A tyrosine in a loop near the C-terminus is the landmark of this site on the target, an N-acetyltransferase domain-containing protein. The starting nanobody surrounds it with side chains from CDR1, CDR2 and the framework.

Target sequence: MIYTTSIKNITKDQLNGFFVGWPNPPSSEVHLKLLEKSSHVVLAIAQESKQVIGFITANSDDVLSAYIPFLEVLPAYQGQGIGKQLVKEMFNVLSDIYMIDLMCDEDLMGYYEKLGMQQAHGMIRRNYSKQSGL

Starting nanobody: EVQLVESGGGLVQPGGSLRLSCAASGSISKIRFNAWYRQAPGKGRELVAGIAPGGRIEYADSVKGRFTISRDNAKNTLYLQMNSLRPEDTAVYYCAFSDPGYVTILYRVYWGQGTLVTVSS

Computed backbone of the complex, before any changes:
Amino acid sequence: MIYTTSIKNITKDQLNGFFVGWPNPPSSEVHLKLLEKSSHVVLAIAQESKQVIGFITANSDDVLSAYIPFLEVLPAYQGQGIGKQLVKEMFNVLSDIYMIDLMCDEDLMGYYEKLGMQQAHGMIRRNYSKQSGL
Amino acid sequence: EVQLVESGGGLVQPGGSLRLSCAASGSISKIRFNAWYRQAPGKGRELVAGIAPGGRIEYADSVKGRFTISRDNAKNTLYLQMNSLRPEDTAVYYCAFSDPGYVTILYRVYWGQGTLVTVSS
């Protein structure tokens, strides 16, 4: 398992099976664009297949604040500590940033607390017709 | 568990109208977005219309001005009024109630069984 902060040489053909359960998910092409437009990315790559099997992104002004909108590990690779390692690598990337925030489901709050985050309050707004990123 | 039951589909001529209904039953919690999706043969599923928790309504560009989504909270029923129907509106229409999705690998959507709408002369 290789963890990298670079998306150089990553192609859409390495980005298969993500956005599990989304009613109208982005395509692999849109997924690659999302990674390219993110301020920071960490990828977990399977060495033999060269498949991306997990990813985390952050959007940041690189001065004070960052938000982590995406963390996903493919179902076949879950339960192996890959998600935890992706979060740790991203926290290292963001070590000079004051605000590192995300939103998660209630049953994941304990998971992020063990990684050093604190529960807080948030607000969301969704443009549901734009889920695919087109 | 939540169950969604669609009704009102059928065969209609171009220019005609249909009204779809989606009755929700069972225990409903944390459902945020109430929507109609459709899937034509050989195509991906697409959003047709939806109502967000604050009452904000979204339409696909292809149906704006022709379709109207509404909700009766007392009856726990979602409606889609489809006017000026065209052959390209032919699809299976699905009712869906979903959470917004966060930084997680889990996205929760409750789907109906679908109701077929066929628009042809």

Numbering runs sequentially along each chain, without an antibody scheme. That tyrosine is the target's Tyr128, and the nanobody's CDR3 reaches beyond it to the strand residues Phe70 to Glu72 and the loops around Trp22 and Met103. All structures and binding effects here are predicted, and none is measured. Each round mutates the best nanobody so far, the template.

## Round 1: three CDR3 positions

With V103T+I105S+L106Y, predicted affinity increases. The binder's Thr103 keeps valine's backbone pairing with the target's Met103, adds a hydroxyl bond to that backbone, and also pairs with Leu71. Ser105 stays against target Glu72 but leaves Gln78, while Tyr106 reaches target Val20. Threonine plausibly suits a spot lined with backbone polar groups, though no mutation can be credited alone. All three enter the template.

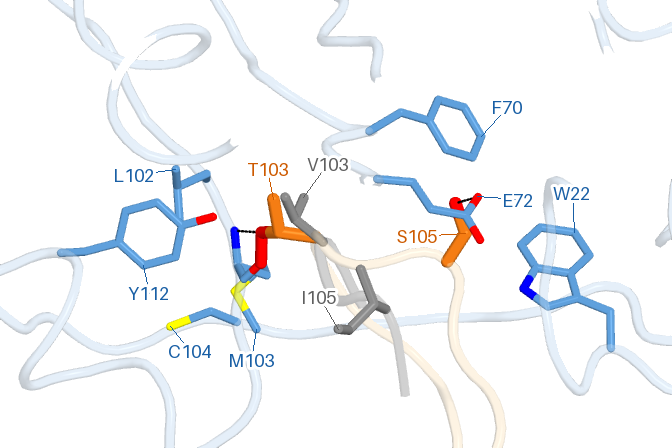
V103T and I105S near target Glu72, Leu102 and Met103, with old side chains gray, new ones orange and target residues blue. Each close-up shows one of several predicted models, with close polar atoms joined by dashes; a bond that most other predictions lack is treated as absent in the text.

## Round 2: two CDR3 tyrosines

Y102W+Y107W is predicted to bind worse. The binder's Trp102 still lies against the target's Met103 to Asp105 and Ile124, and gains a hydrogen bond to Asp105. Trp107 picks up target Tyr128 but loses Gly21 and tyrosine's hydrogen bond to Gln131. Those losses, or the added bulk, may outweigh the gains, and the template stands.

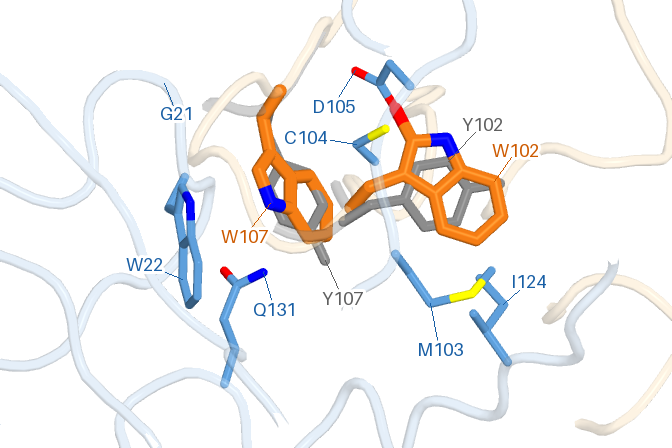
Y102W and Y107W with target Trp22, Asp105, Ile124 and Gln131.

## Round 3: positions 102 and 104

Y102L+T104E improves the modelled interface. The binder's Leu102 covers the same target residues as tyrosine, so a ring seems unnecessary there. Where Thr104 only grazed the target's Leu71 and Leu108, Glu104 rests against both and hydrogen-bonds to the helix residue Tyr112. Glutamate's methylenes can lie along the leucines while its carboxylate reaches the hydroxyl, a likely but unisolated source of the gain. Both mutations are carried forward.

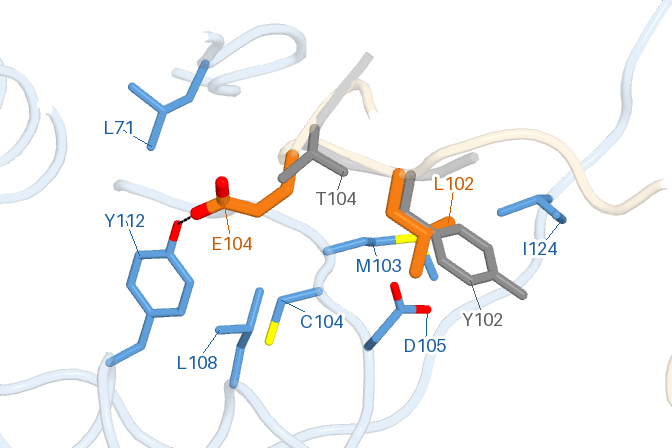
Y102L and T104E among target Leu71, Met103, Leu108, Tyr112 and Ile124.

## Round 4: positions 101, 103 and 107

After G101N+T103I+Y107R, predicted binding is sharply reduced, and no reliable complex emerges. In the template, the binder's Gly101 makes a backbone hydrogen bond to target Arg126, Thr103 bonds to the backbones of Ile68, Leu71 and Met103, and Tyr107 lies against Gly21 to Pro23. Any of the three changes could be responsible, and none is kept.

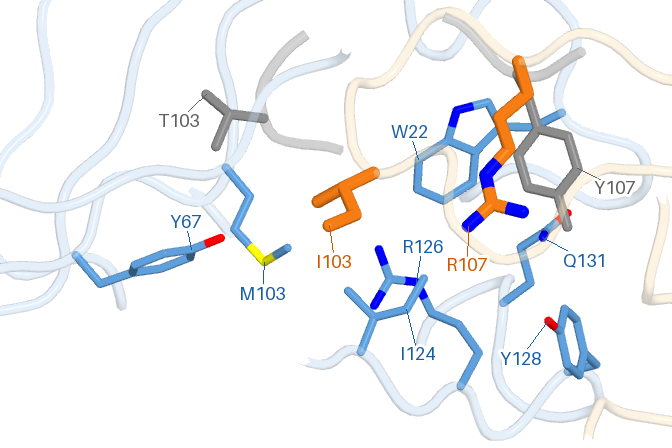
T103I and Y107R laid onto the template's pose, near target Trp22, Met103 and Gln131.

## Round 5: CDR1 and CDR3

R32L+Y107T leaves predicted binding essentially unchanged. The binder's Arg32 only brushed target Ile124, and leucine finds no lasting partner. Thr107 retains target Trp22 but gives up Gly21, Pro23 and Gln131. The contacts do not explain why this costs so little. The template stays.

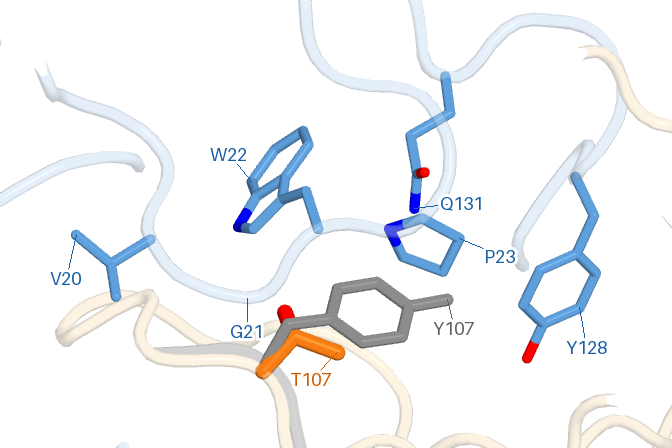
Y107T beside target Gly21, Trp22, Pro23 and Gln131.

## Round 6: positions 33, 100 and 105

F33S+P100V+S105D underperforms badly in silico, with no dependable pose, and is dropped. The binder's Phe33 had rested on target Tyr128 and Pro100 on Arg126, while the Ser105 backbone bonded to Trp22 and Leu71. Losing the ring, loosening the loop and bringing a carboxylate near target Glu72 are all possible causes.

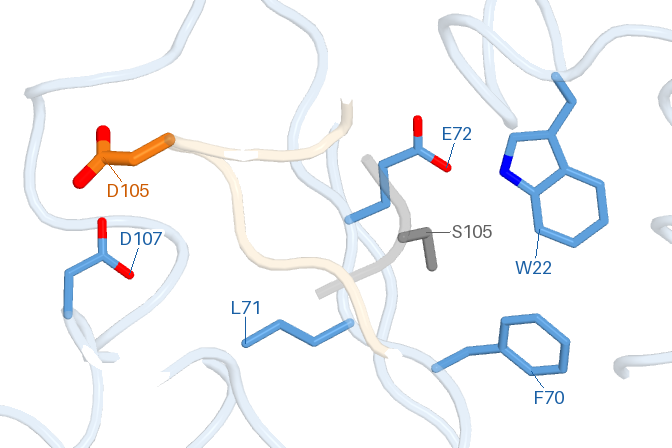
S105D laid onto the template's pose, near target Trp22, Leu71 and Glu72.

## Round 7: CDR2 and CDR3

Predicted affinity decreases steeply with R56L+Y106T. The binder's Arg56, despite the like charge, lay along target Arg125 and hydrogen-bonded to the Arg126 backbone, whereas leucine hardly reaches Arg125. Tyr106, which in this template bonds to target Gln78 and the Val73 backbone, becomes a threonine without stable contacts. Removing the charge repulsion apparently cannot make up for these losses, and the pair is discarded.

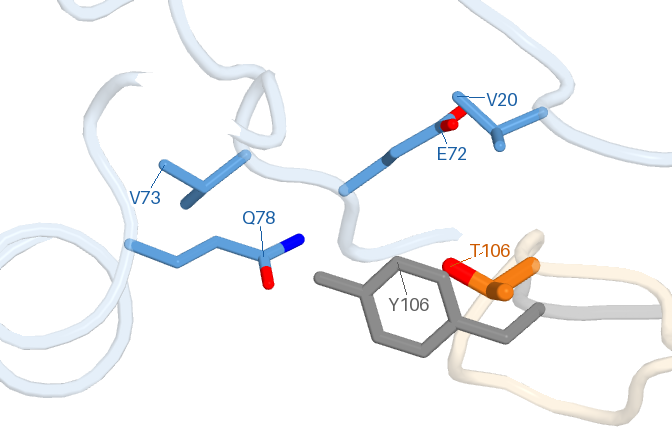
Y106T with target Val20, Glu72, Val73 and Gln78.

## Round 8: position 33

F33L is predicted to bind far worse, and the nanobody no longer has a convincing placement. This single mutation isolates the CDR1 residue that meets the target's Tyr128. Leucine is hydrophobic too, so the flat aromatic face is probably what matters. The template keeps Phe33.

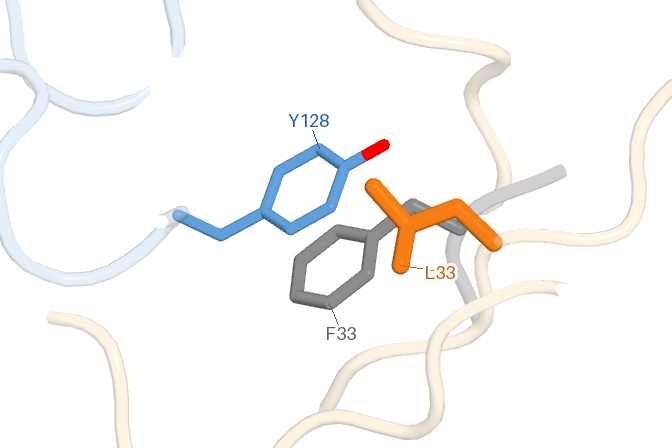
F33L laid onto the template's pose, beside target Tyr128.

## Round 9: positions 33, 101 and 103

With F33L+G101A+T103Y, the modelled interface deteriorates severely, leaving no trustworthy pose. Tyrosine might crowd the binder's Thr103 site against the target's Ile68 to Phe70, and alanine might strain the backbone that meets Arg126. F33L is enough to cause such a loss, however, so neither can be judged. Nothing is retained.

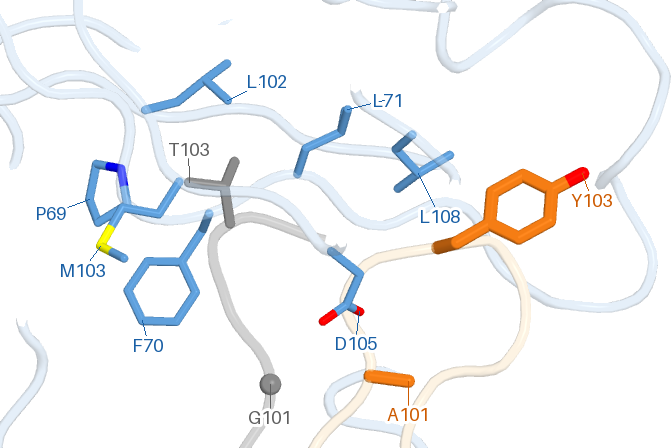
T103Y and G101A laid onto the template's pose, near target Phe70, Leu71 and Met103.

## Round 10: two lysines

L102K+Y107K performs about like the template in silico. The binder's Lys102 preserves leucine's contacts and adds a salt bridge to target Asp105. Lys107 only skims target Trp22, Pro23 and Gln131, and the binder's Tyr106 loses its bond to Val73. Gain and loss may cancel, and the template is unchanged.

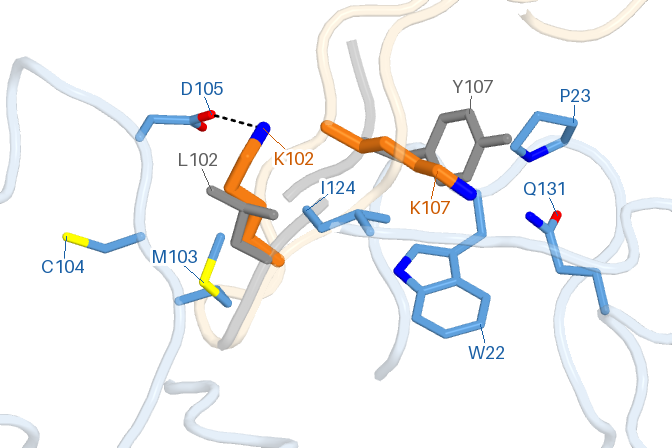
L102K and Y107K with target Trp22, Pro23, Asp105 and Gln131.

## Round 11: position 107

Y107T on its own reduces predicted binding. Threonine makes only glancing contact with the target's Val20 to Pro23 and loses the Gln131 hydrogen bond, while the binder's Pro100 and Leu102 slip off Arg126 and Ile124. Tyrosine's reach therefore seems useful, and it stays. The neutral result in round 5 suggests that R32L offsets the loss, by no evident contact.

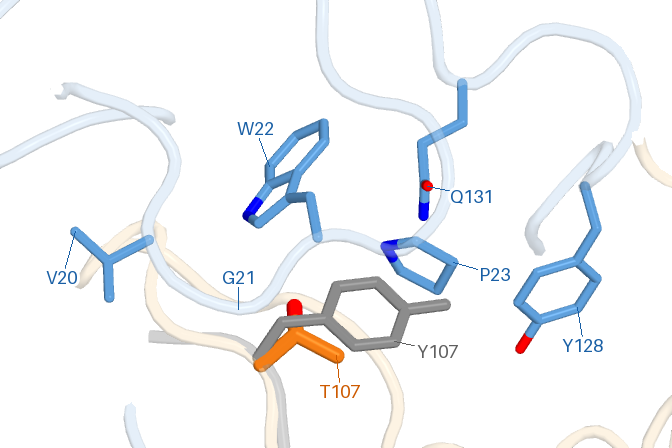
Y107T facing target Val20 to Pro23, Tyr128 and Gln131.

## Round 12: positions 101, 103 and 107

G101L+T103V+Y107H underperforms the template in silico and is set aside. The binder's Leu101 keeps its backbone bond to target Arg126 and reaches Trp22, so a pose is possible without glycine. Val103 still pairs with target Met103, but lacks the hydroxyl bonds and the pairing with Leu71. His107 holds target Trp22 and Pro23 without Gln131. The lost hydrogen bonds may account for the decline.

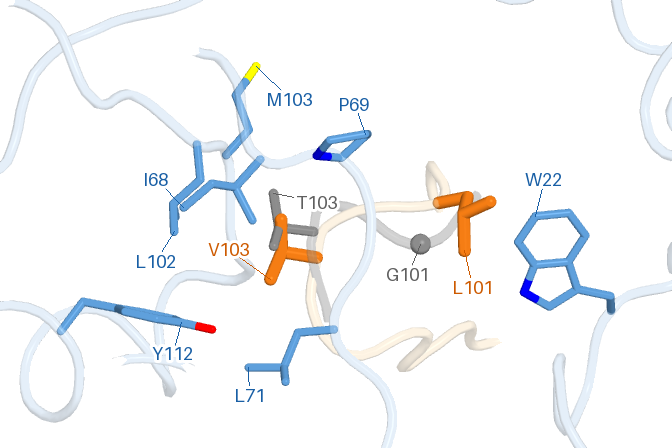
T103V and G101L among target Trp22, Ile68, Leu71 and Met103.

## Round 13: positions 33 and 109

Predicted affinity decreases with F33I+V109A. The binder's Ile33 has no persistent target contact, and Ala109 lacks valine's hold on target Pro23. The interface rearranges, with the binder's Asn34 meeting Tyr128 as Ala52 leaves it. A pose survives here without the phenylalanine, but the new contacts apparently do not compensate, so the template remains.

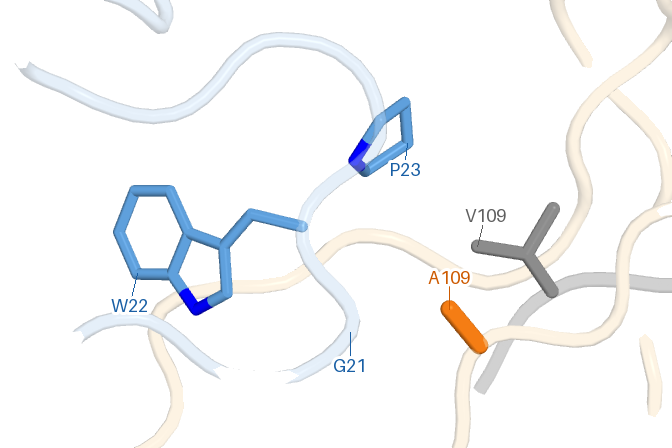
V109A near target Gly21, Trp22 and Pro23.

## Round 14: position 106

Y106F greatly reduces predicted binding and yields no credible pose. The binder loses only a hydroxyl, which points to the hydrogen bonds with target Gln78 and the Val73 backbone. The size of the effect is surprising, since round 10 gives up the Val73 bond without a net cost. Tyr106 is retained.

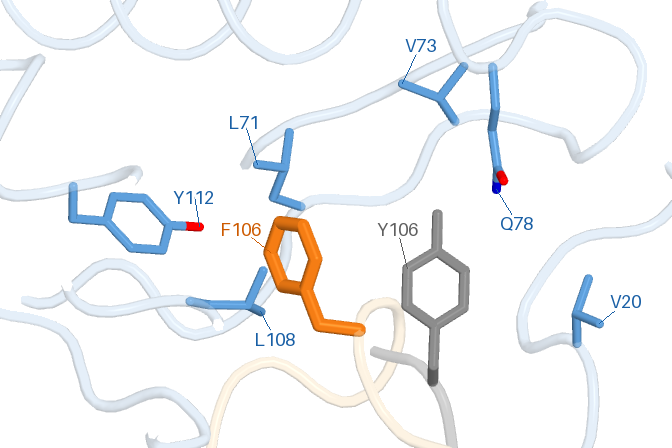
Y106F with target Val20, Leu71, Val73 and Gln78.

## Round 15: positions 33 and 103

F33A+T103S is predicted to bind much worse, with the complex left uncertain. Alanine removes the binder's ring from target Tyr128. Serine keeps a hydroxyl but lacks threonine's methyl, which may help fill the space by target Phe70 and Leu102. Given round 8, the change at 33 could suffice. Neither is adopted.

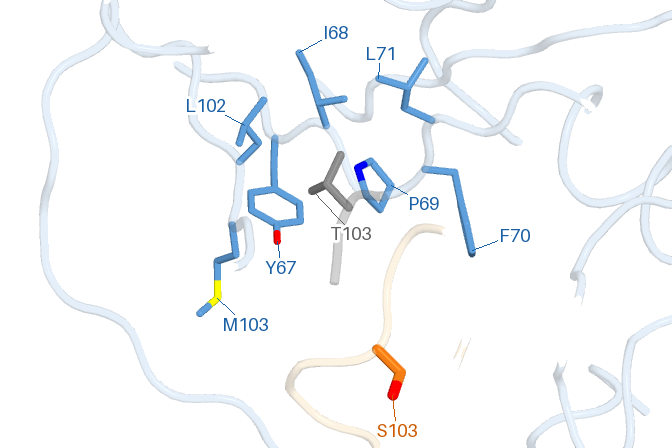
T103S laid onto the template's pose, among target Ile68, Phe70, Leu102 and Met103.

## Round 16: positions 105, 107 and 109

S105Y+Y107V+V109Y makes the modelled interface deteriorate sharply, and no pose is well supported. All three binder positions faced the target's Gly21 to Pro23 loop. Large rings at 105 and 109 may crowd it, while valine at 107 cannot bond to target Gln131. The effects are inseparable, and the template holds.

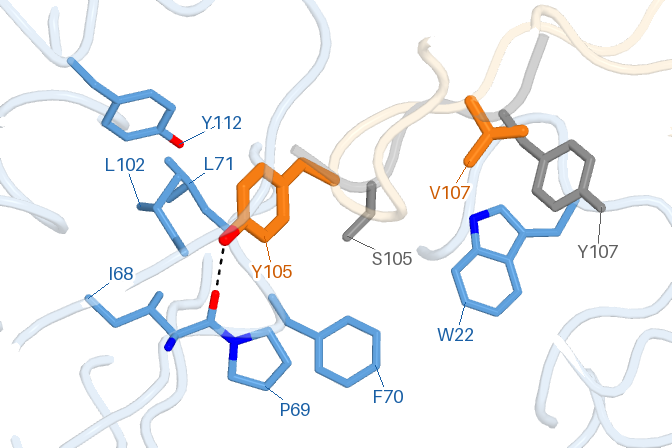
S105Y and Y107V with target Trp22, Phe70, Leu71 and Tyr112.

## Round 17: positions 33 and 103

For F33L+T103I, predicted affinity decreases drastically, again without a reliable pose. The binder's Ile103 has no hydroxyl for the target's Ile68 and Met103 backbones, but F33L alone already fares this poorly, so isoleucine's own cost is unknown. Both are rejected.

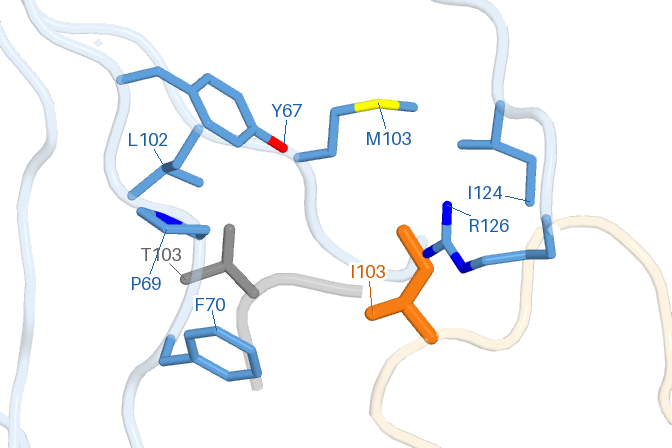
T103I laid onto the template's pose, near target Pro69, Phe70, Leu102 and Met103.

## Round 18: position 108

R108Y outperforms the template in silico and is carried forward. Neither arginine nor tyrosine at this CDR3 position touches the target consistently, so contacts do not explain the gain. An effect on the loop's own conformation is one possibility.

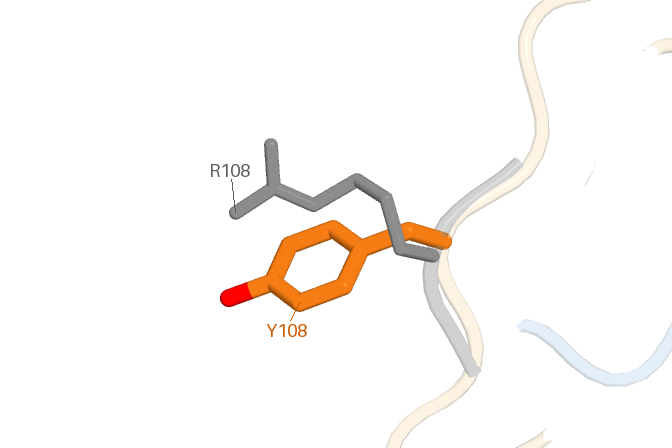
R108Y, with no target residue close enough to be drawn.

## What the target wants

The best design carries Y102L+V103T+T104E+I105S+L106Y+R108Y, all in CDR3. It is predicted to bind far better than the starting nanobody, although confidence in its modelled interface is only moderate.

Final nanobody: EVQLVESGGGLVQPGGSLRLSCAASGSISKIRFNAWYRQAPGKGRELVAGIAPGGRIEYADSVKGRFTISRDNAKNTLYLQMNSLRPEDTAVYYCAFSDPGLTESYYYVYWGQGTLVTVSS

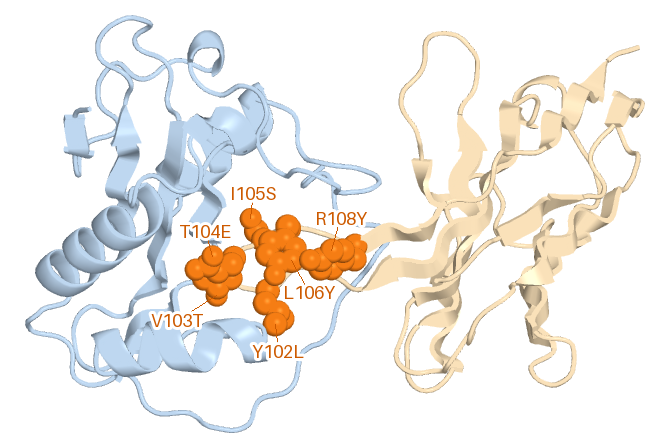
The final complex, with the target pale blue, the binder pale orange and the side chains that differ from the start as orange spheres.

The predictions favor an aromatic residue at binder position 33 against the target's Tyr128, with the framework's Leu47 and CDR2's Ala52, Arg56 and Glu58 holding the same loop. In CDR3 they favor a compact, hydroxyl-bearing Thr103 bonded to the target backbone, Glu104 reaching Tyr112, and a small Ser105, although these were only tested in combinations. Binder position 102 is more permissive, with leucine, tyrosine and lysine all covering the patch around target Met103 and Ile124.

The models also prefer tyrosine at binder positions 106, 107 and 108. Tyr107 lies against the target's Trp22 loop and bonds to Gln131, with the binder's Val109 and Trp111 nearby on Pro23. The hydroxyl of Tyr106 appears important, yet its target contacts do not persist in the final model, so its role, like that of Tyr108, may be partly indirect.

The changes most clearly disfavored are replacing the binder's Phe33 with an aliphatic side chain, removing the hydroxyl at 106, and shortening Tyr107 without a compensating change.